Side-chain edits in an antibody Fv against HypA

The chemical problem at this site is to cover hydrophobic side chains while satisfying the polar groups scattered among them. On the hydrogenase maturation factor HypA from Aquifex aeolicus, a helix presents leucine and isoleucine alongside serine, threonine and aspartate, and the neighboring strands and loops add methionines, amides and exposed backbone.

The target sequence is: MHEFSIVQSLLTLIEDYARENNAKSVTKVVVSIGVLSGVEPHLLEMAFNTFKEGTVAEKAELIMEIEKLKIKCMDCGKESEKEELNMLCPGCGSLNTQIISGQDMFLKSLELEVD

The starting Fv is: VH: EVQLVQSGAEVKKPGSSVKVSCKASGGSFSYYTISWVRQAPGQGLEWMGGIYFIYGTINYAQKFQGRVTITADESTSTAYMELSSLRSEDTAVYYCARYSPLVPTEPPSWGQGTLVTVSS VL: NFMLTQPHSVSESPGKTVTISCTRSSGNIGLNYVYWYQQRPGSAPTTVIYRNNKRPSGVPDRFSGSIDSSSNSASLTISGLKTEDEADYYCQSEDSSLKVWVFGGGTKLTVL

Heavy- and light-chain residues carry the prefixes H: and L:, and target residues have none. Numbering runs sequentially along each chain and follows no antibody scheme. All structures are computed, and each outcome comes from comparing predicted interfaces, with nothing measured.

In the starting model, the heavy chain covers the helix and reaches the strand around Met105, while the light chain lies along Asn96 to Asp104. Each mutant is made from and compared with the working design, the best so far, which is initially this Fv.

Changing H:Leu102 to Met is predicted to weaken binding. The CDR-H3 leucine rests against Ser9, Leu13 and Met105, bridging helix and strand. Methionine keeps the main-chain hydrogen bond with Leu107 and the contact with Ser9, but trades Leu13 and Met105 for Ile6 and Leu10. Leucine's branched tip probably spans this gap better, and it stays.

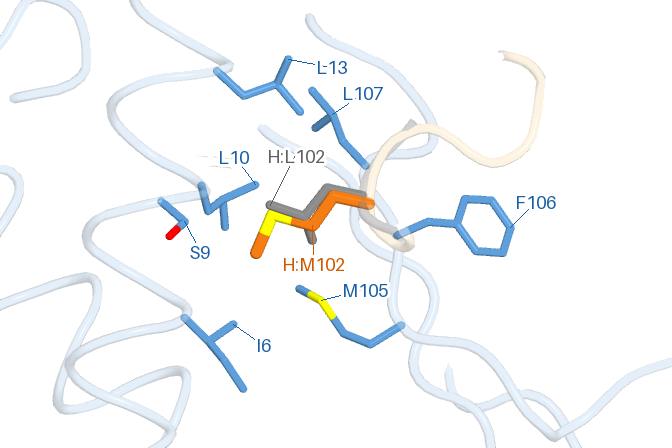
H:Leu102 to Met, with the old side chain in gray, the new one in orange, and target residues including Ser9, Leu13 and Met105 in blue. In every panel, a dashed line is a polar contact in that particular model; the text counts only contacts that most of the models share.

Together, H:Phe53 to Tyr and H:Pro101 to Phe make predicted binding weaker. The new CDR-H3 ring lies against Met105, which proline only grazes, but CDR-H2 loses its backbone hydrogen bonds to Ser5 and Ile6. That loss plausibly outweighs the added packing, though neither edit can be blamed alone.

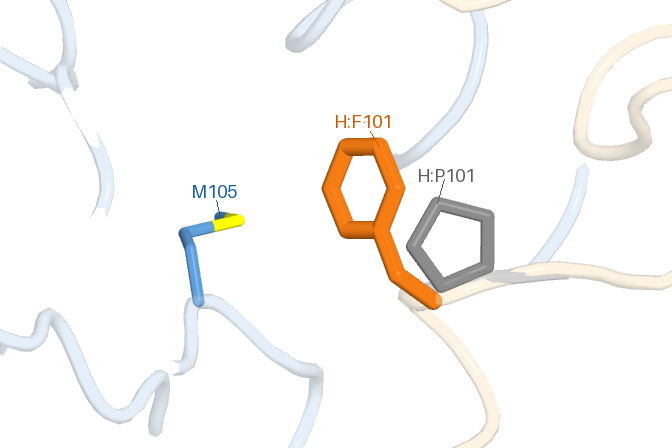
H:Pro101 to Phe beside target Met105.

The mutant combining H:Ser28 to Ala with H:Ile54 to Leu is computed to be affinity-reducing. Either residue at H:28 only brushes Thr12 and Asp16. In CDR-H2, leucine still touches Ile6 but gives up the main-chain bond with it, and H:Gly56 lets go of Ser5. This suggests a less well seated loop, although the edits are not separated.

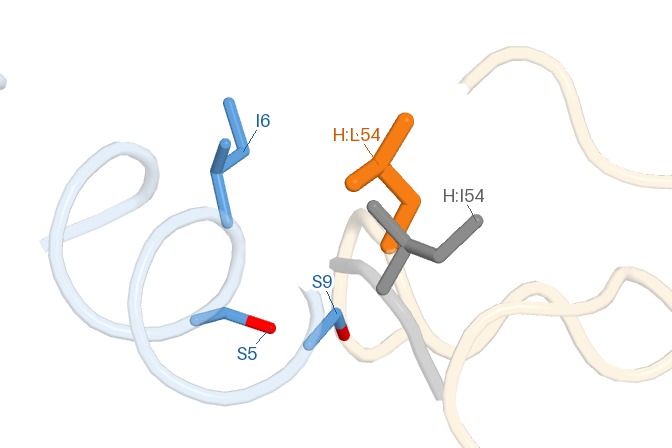
H:Ile54 to Leu with target Ser5, Ile6 and Ser9.

After H:Tyr31 to Val, the expected affinity is far lower. This CDR-H1 tyrosine lies along Ser9, Thr12, Leu13 and Asp16 and hydrogen-bonds to the aspartate. The mutant cannot be placed reliably on the target, but valine presumably has too little reach to cover successive helical turns, and it has no hydroxyl to offer.

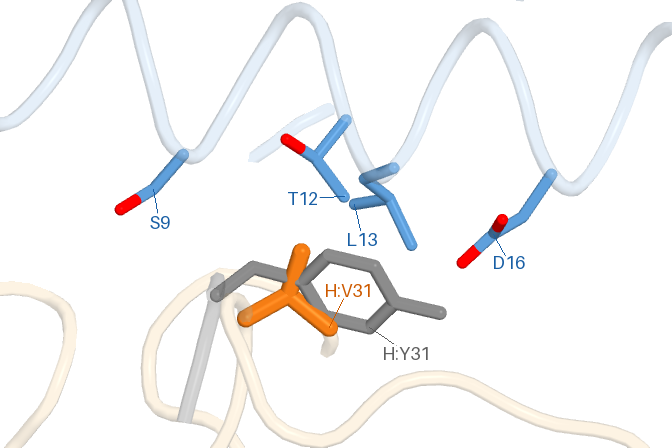
H:Tyr31 to Val with target Ser9, Thr12, Leu13 and Asp16.

In the calculations, L:Gly30 to Asp with L:Leu31 to Phe leaves binding about unchanged. In CDR-L1, aspartate gains packing against Met87 and Ile99 and a backbone bond to Gln103. Phenylalanine keeps Ile99 and adds Leu36 and Met87, but lacks leucine's backbone bond to Gln103. The broader contact brings no net advantage, so the pair is not kept.

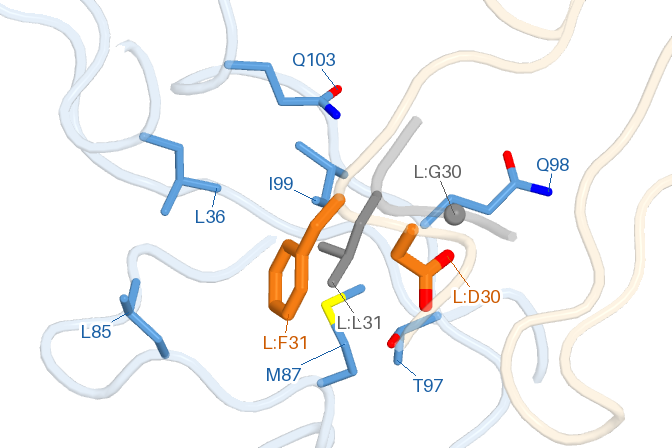
L:Gly30 to Asp and L:Leu31 to Phe near target Leu36, Met87, Ile99 and Gln103.

On its own, L:Gly30 to Asp makes modelled binding weaker. The aspartate now sits against Gln98, framework L:Ser69 shifts its hydrogen bond from the Thr97 backbone to Gln98, and L:Ser70 loses its packing with Asn96. By comparison, the phenylalanine in the previous mutant seems to offset a cost of the aspartate.

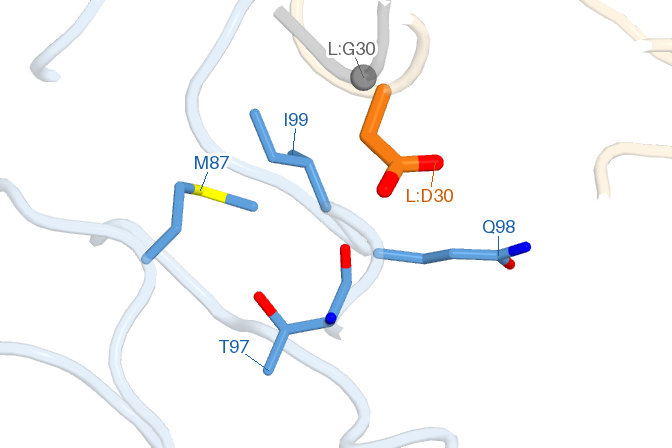
L:Gly30 to Asp with target Met87, Thr97, Gln98 and Ile99.

The prediction for H:Val103 to Thr is reduced affinity. These side chains have nearly the same shape, and both meet Leu13 from CDR-H3, so the likely penalty is a hydroxyl against a hydrocarbon surface. Farther away, L:Leu31 also loses its contacts with Ile99 and Gln103.

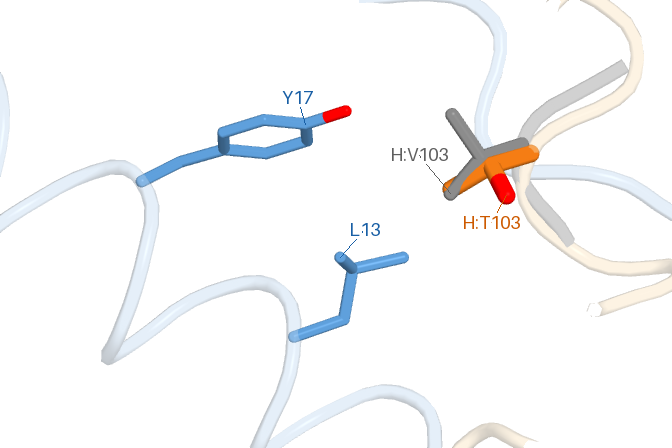
H:Val103 to Thr beside target Leu13 and Tyr17.

After H:Tyr99 to His and L:Gly30 to Ile, the computed affinity is far lower. The CDR-H3 tyrosine has no consistent contact with the target, and the glycine only skims Ile99 and Gln103. No trustworthy complex emerges for the mutant, so the contacts cannot explain a drop this large.

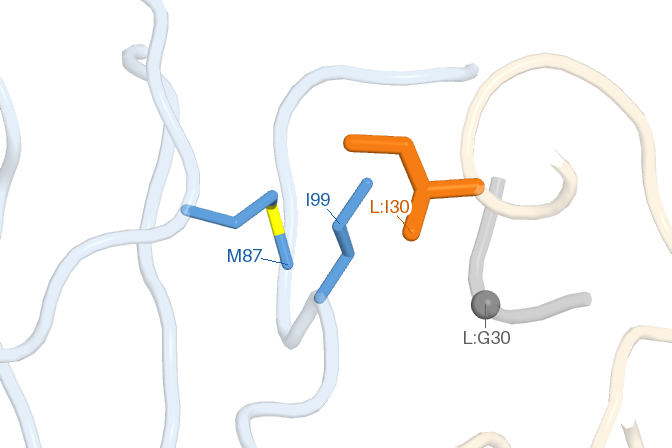
L:Gly30 to Ile with target Met87 and Ile99.

H:Ser28 to Asn is predicted to leave binding much as it is. Like serine, asparagine stays at the fringe of Thr12 and Asp16. Elsewhere, H:Tyr55 gains a backbone bond to His2 and L:Asn53 bonds to Gln98, while L:Leu31 leaves Ile99. The working design keeps its serine.

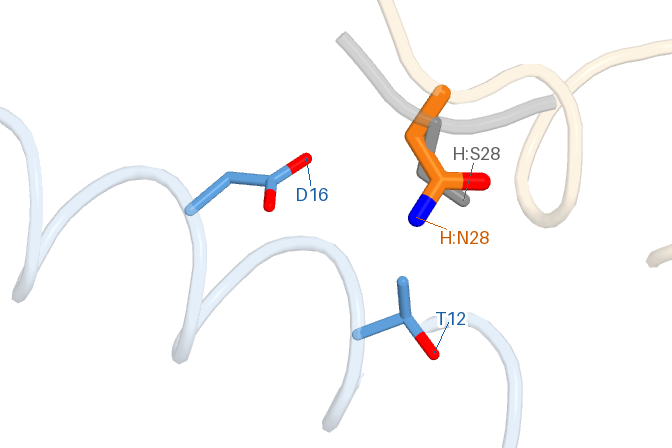
H:Ser28 to Asn beside target Thr12 and Asp16.

H:Val103 to Leu makes predicted binding little different. Leucine still covers Leu13, although neighboring H:Leu102 loses its main-chain bond with Leu107. Set beside the threonine result, this suggests that nonpolar character matters more here than exact shape. Valine is retained.

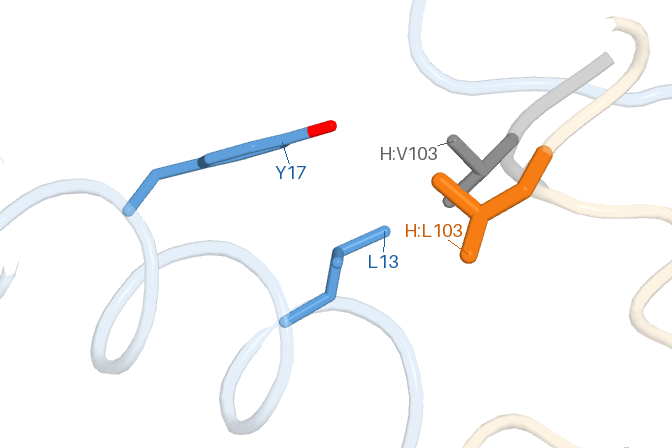
H:Val103 to Leu beside target Leu13 and Tyr17.

H:Ile54 to Val is computed to be affinity-enhancing. Valine preserves the backbone bonds to Ser5 and Ile6 and the packing against Ile6, and it also meets Ser9. Removing one carbon while keeping the beta branch may let CDR-H2 settle more comfortably on the helix. This mutant becomes the working design.

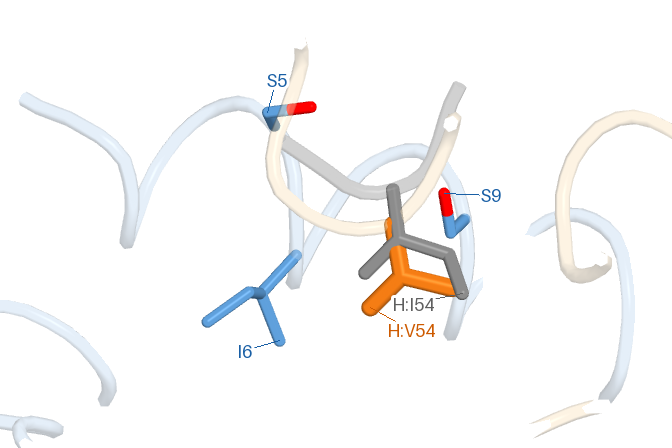
H:Ile54 to Val with target Ser5, Ile6 and Ser9.

After L:Gly30 to Ile alone, the expected affinity is lower. Isoleucine reaches Met87 and Ile99 and bonds through its backbone to Gln103, but L:Leu31 exchanges Ile99 for Leu36, and H:Leu102 loses Leu13. Local packing may come at the expense of fit elsewhere. The penalty is milder than when H:Tyr99 to His accompanies it, which implicates that heavy-chain edit, though the backgrounds differ.

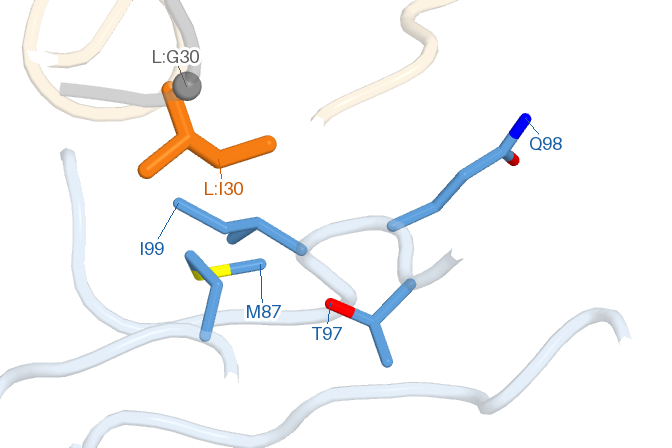
L:Gly30 to Ile near target Met87, Gln98 and Ile99, with the old binder superposed on the new pose.

Combining H:Leu102 to Phe with L:Leu31 to Gly is predicted to weaken binding greatly. In the working design, H:Leu102 nestles among Ser9, Leu10, Leu13 and Met105, and L:Leu31 covers Met87 and Ile99. The mutant has no dependable pose. A ring could crowd the first site while glycine empties the second, but their shares are unknown.

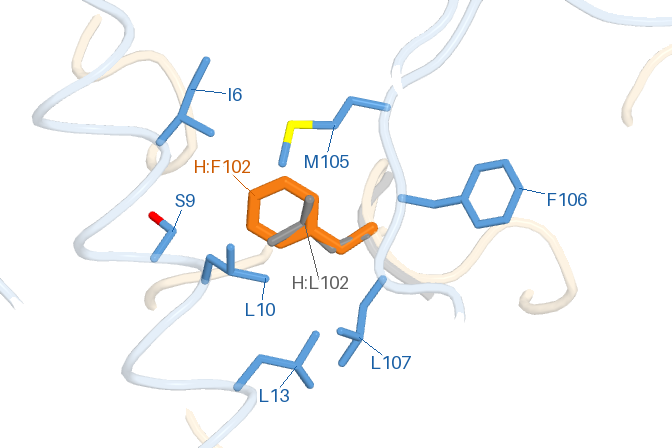
H:Leu102 to Phe among target Ser9, Leu10, Leu13 and Met105.

H:Thr105 to Glu with L:Gly30 to Tyr probably makes modelled binding weaker. Neither residue at H:105, in CDR-H3, engages the target steadily. The tyrosine leans on Met87 and makes a backbone bond to Gln103, while L:Leu31 loses Ile99. With hydrogen bonds also appearing elsewhere, the contacts offer no clear explanation, and the pair is set aside.

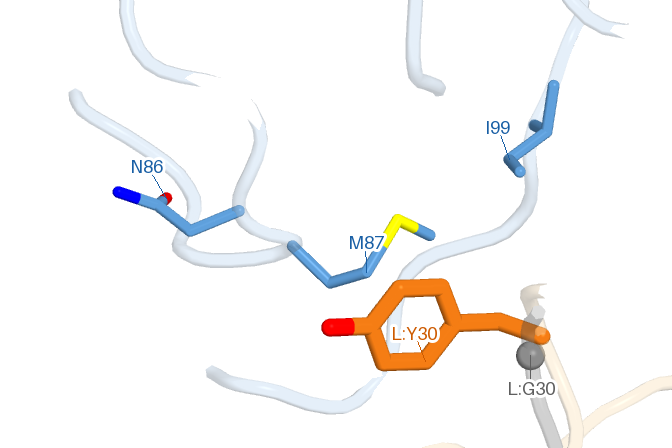
L:Gly30 to Tyr near target Asn86, Met87 and Ile99, with the old binder superposed on the new pose.

The prediction for H:Tyr31 to Ile with H:Leu102 to Val is sharply reduced affinity. Both original residues lie against Ser9 and Leu13, and both replacements are shorter and beta-branched. The resulting pose is too uncertain to read. The outcome is consistent with that of valine at H:31, but does not isolate either edit.

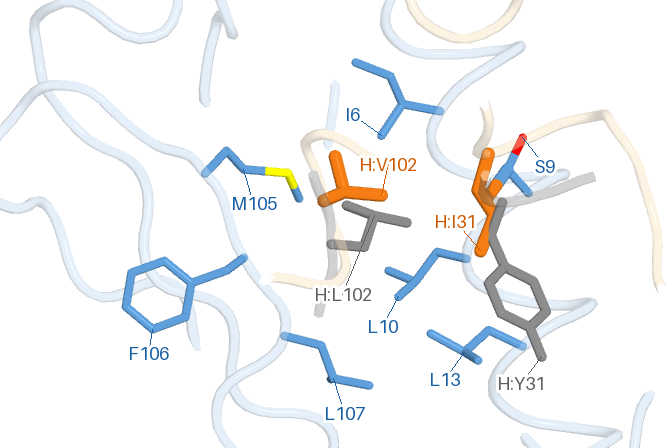
H:Tyr31 to Ile and H:Leu102 to Val with target Ser9, Leu10, Leu13 and Met105.

After H:Tyr55 to Phe, the computed affinity is about the same. The CDR-H2 tyrosine rests on Ile6, whereas phenylalanine only grazes His2 and Ser5, and the light chain picks up hydrogen bonds to Gln103 and Asn96. The hydroxyl appears dispensable, but with nothing gained the tyrosine stays.

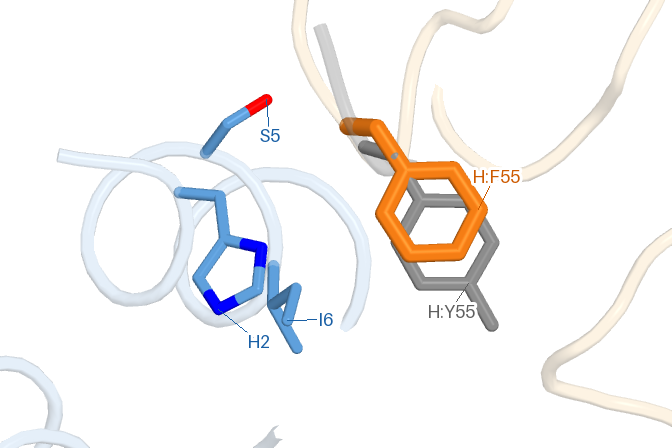
H:Tyr55 to Phe with target His2, Ser5 and Ile6.

H:Ser28 to Asn, now in the presence of H:Val54, is predicted to weaken binding. In this background the serine bonds to Asp16 through its backbone, and asparagine substitutes a side-chain bond. That may be a poor exchange, and it would explain why the same edit is neutral when there is no backbone bond to lose.

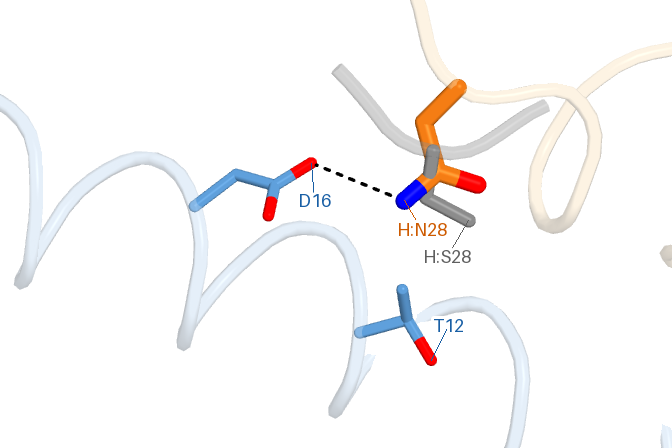
H:Ser28 to Asn with target Thr12 and Asp16.

Together, L:Lys54 to Gln and L:Lys99 to Tyr make predicted binding stronger. Neither lysine has a persistent target contact, nor does the new CDR-L2 glutamine, and the CDR-L3 tyrosine merely brushes His2. Direct contacts therefore explain little, although removing positive charge might matter. Both edits enter the working design.

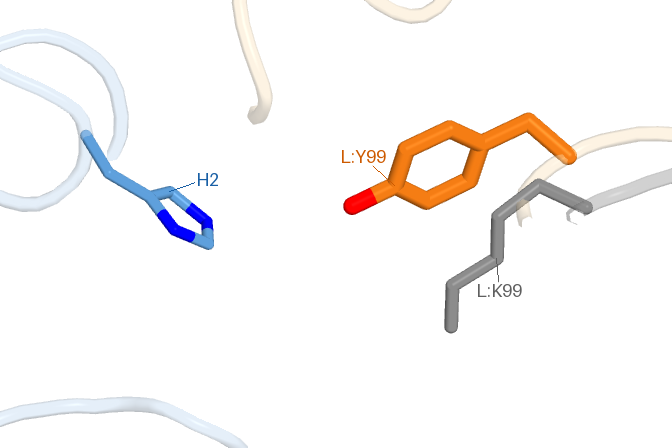
L:Lys99 to Tyr beside target His2.

The pairing of H:Phe29 to Leu with L:Gly30 to Gln is computed to be affinity-enhancing. Position H:29, in CDR-H1, has no steady hold on the target before or after. The glutamine lies against Met87 and hydrogen-bonds to the Thr97 backbone, while framework L:Ile67 and L:Ser69 gain bonds to Gln98 and Asn96, respectively. A flexible, neutral amide plausibly suits this mixed surface better than aspartate, isoleucine or tyrosine, but the heavy-chain edit may also contribute. Both are carried forward.

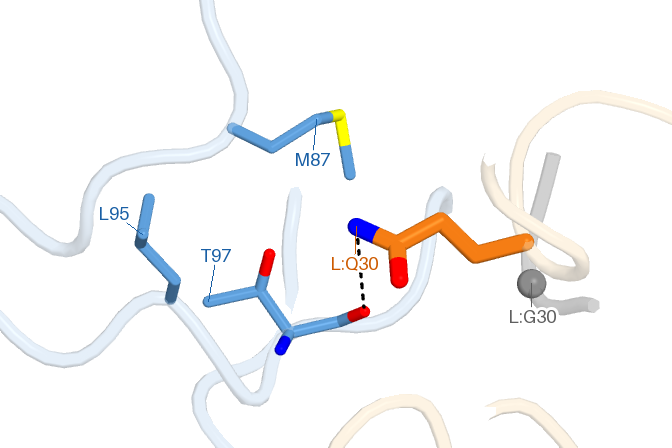
L:Gly30 to Gln with target Met87, Leu95 and Thr97.

This working design is the best of the series, with a confidently modelled interface and far stronger predicted binding than the start. It differs from the starting Fv by H:Leu29, H:Val54, L:Gln30, L:Gln54 and L:Tyr99.

Its sequence is: VH: EVQLVQSGAEVKKPGSSVKVSCKASGGSLSYYTISWVRQAPGQGLEWMGGIYFVYGTINYAQKFQGRVTITADESTSTAYMELSSLRSEDTAVYYCARYSPLVPTEPPSWGQGTLVTVSS VL: NFMLTQPHSVSESPGKTVTISCTRSSGNIQLNYVYWYQQRPGSAPTTVIYRNNQRPSGVPDRFSGSIDSSSNSASLTISGLKTEDEADYYCQSEDSSLYVWVFGGGTKLTVL

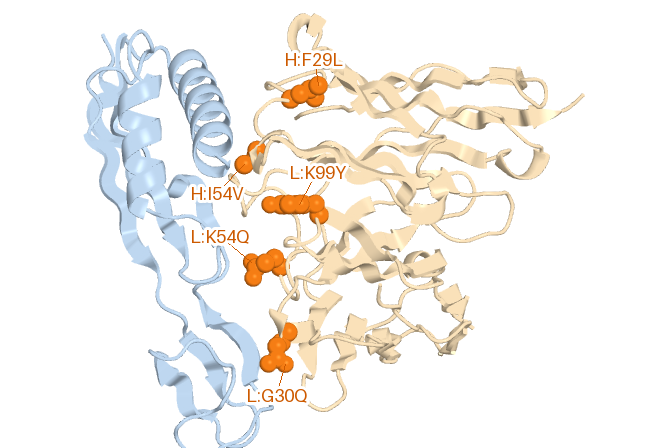
The whole final complex, with the target in pale blue, the binder in pale orange and the side chains that differ from the start as orange spheres.

The predictions favor a binder that fits the HypA helix closely. At H:31 they prefer tyrosine, which both covers the helix and bonds to Asp16. At H:102 they prefer leucine, wedged between the helix and Met105 with its backbone paired to Leu107. A nonpolar valine or leucine at H:103 suits Leu13, and a compact valine at H:54 suits Ile6 and Ser9 while preserving the CDR-H2 backbone bonds. Serine is favored at H:28, and either tyrosine or phenylalanine serves at H:55.

On the light-chain side, the favored interface is largely polar. L:Gln30 combines contact with Met87 and a bond to the target backbone, framework residues bond along Asn96 to Gln98, and L:Tyr33 and L:Arg51 hold Asp104, though no edit tests that pair. L:Gln30 is supported only together with H:Leu29, as L:Gln54 is with L:Tyr99.

The predictions argue against short aliphatic residues at H:31, a hydroxyl at H:103, departures from leucine at H:102, a lone aspartate or isoleucine at L:30, and edits that loosen CDR-H2 from Ser5 and Ile6. Extra packing alone is a poor guide, since several mutants gain it locally and still have lower predicted affinity.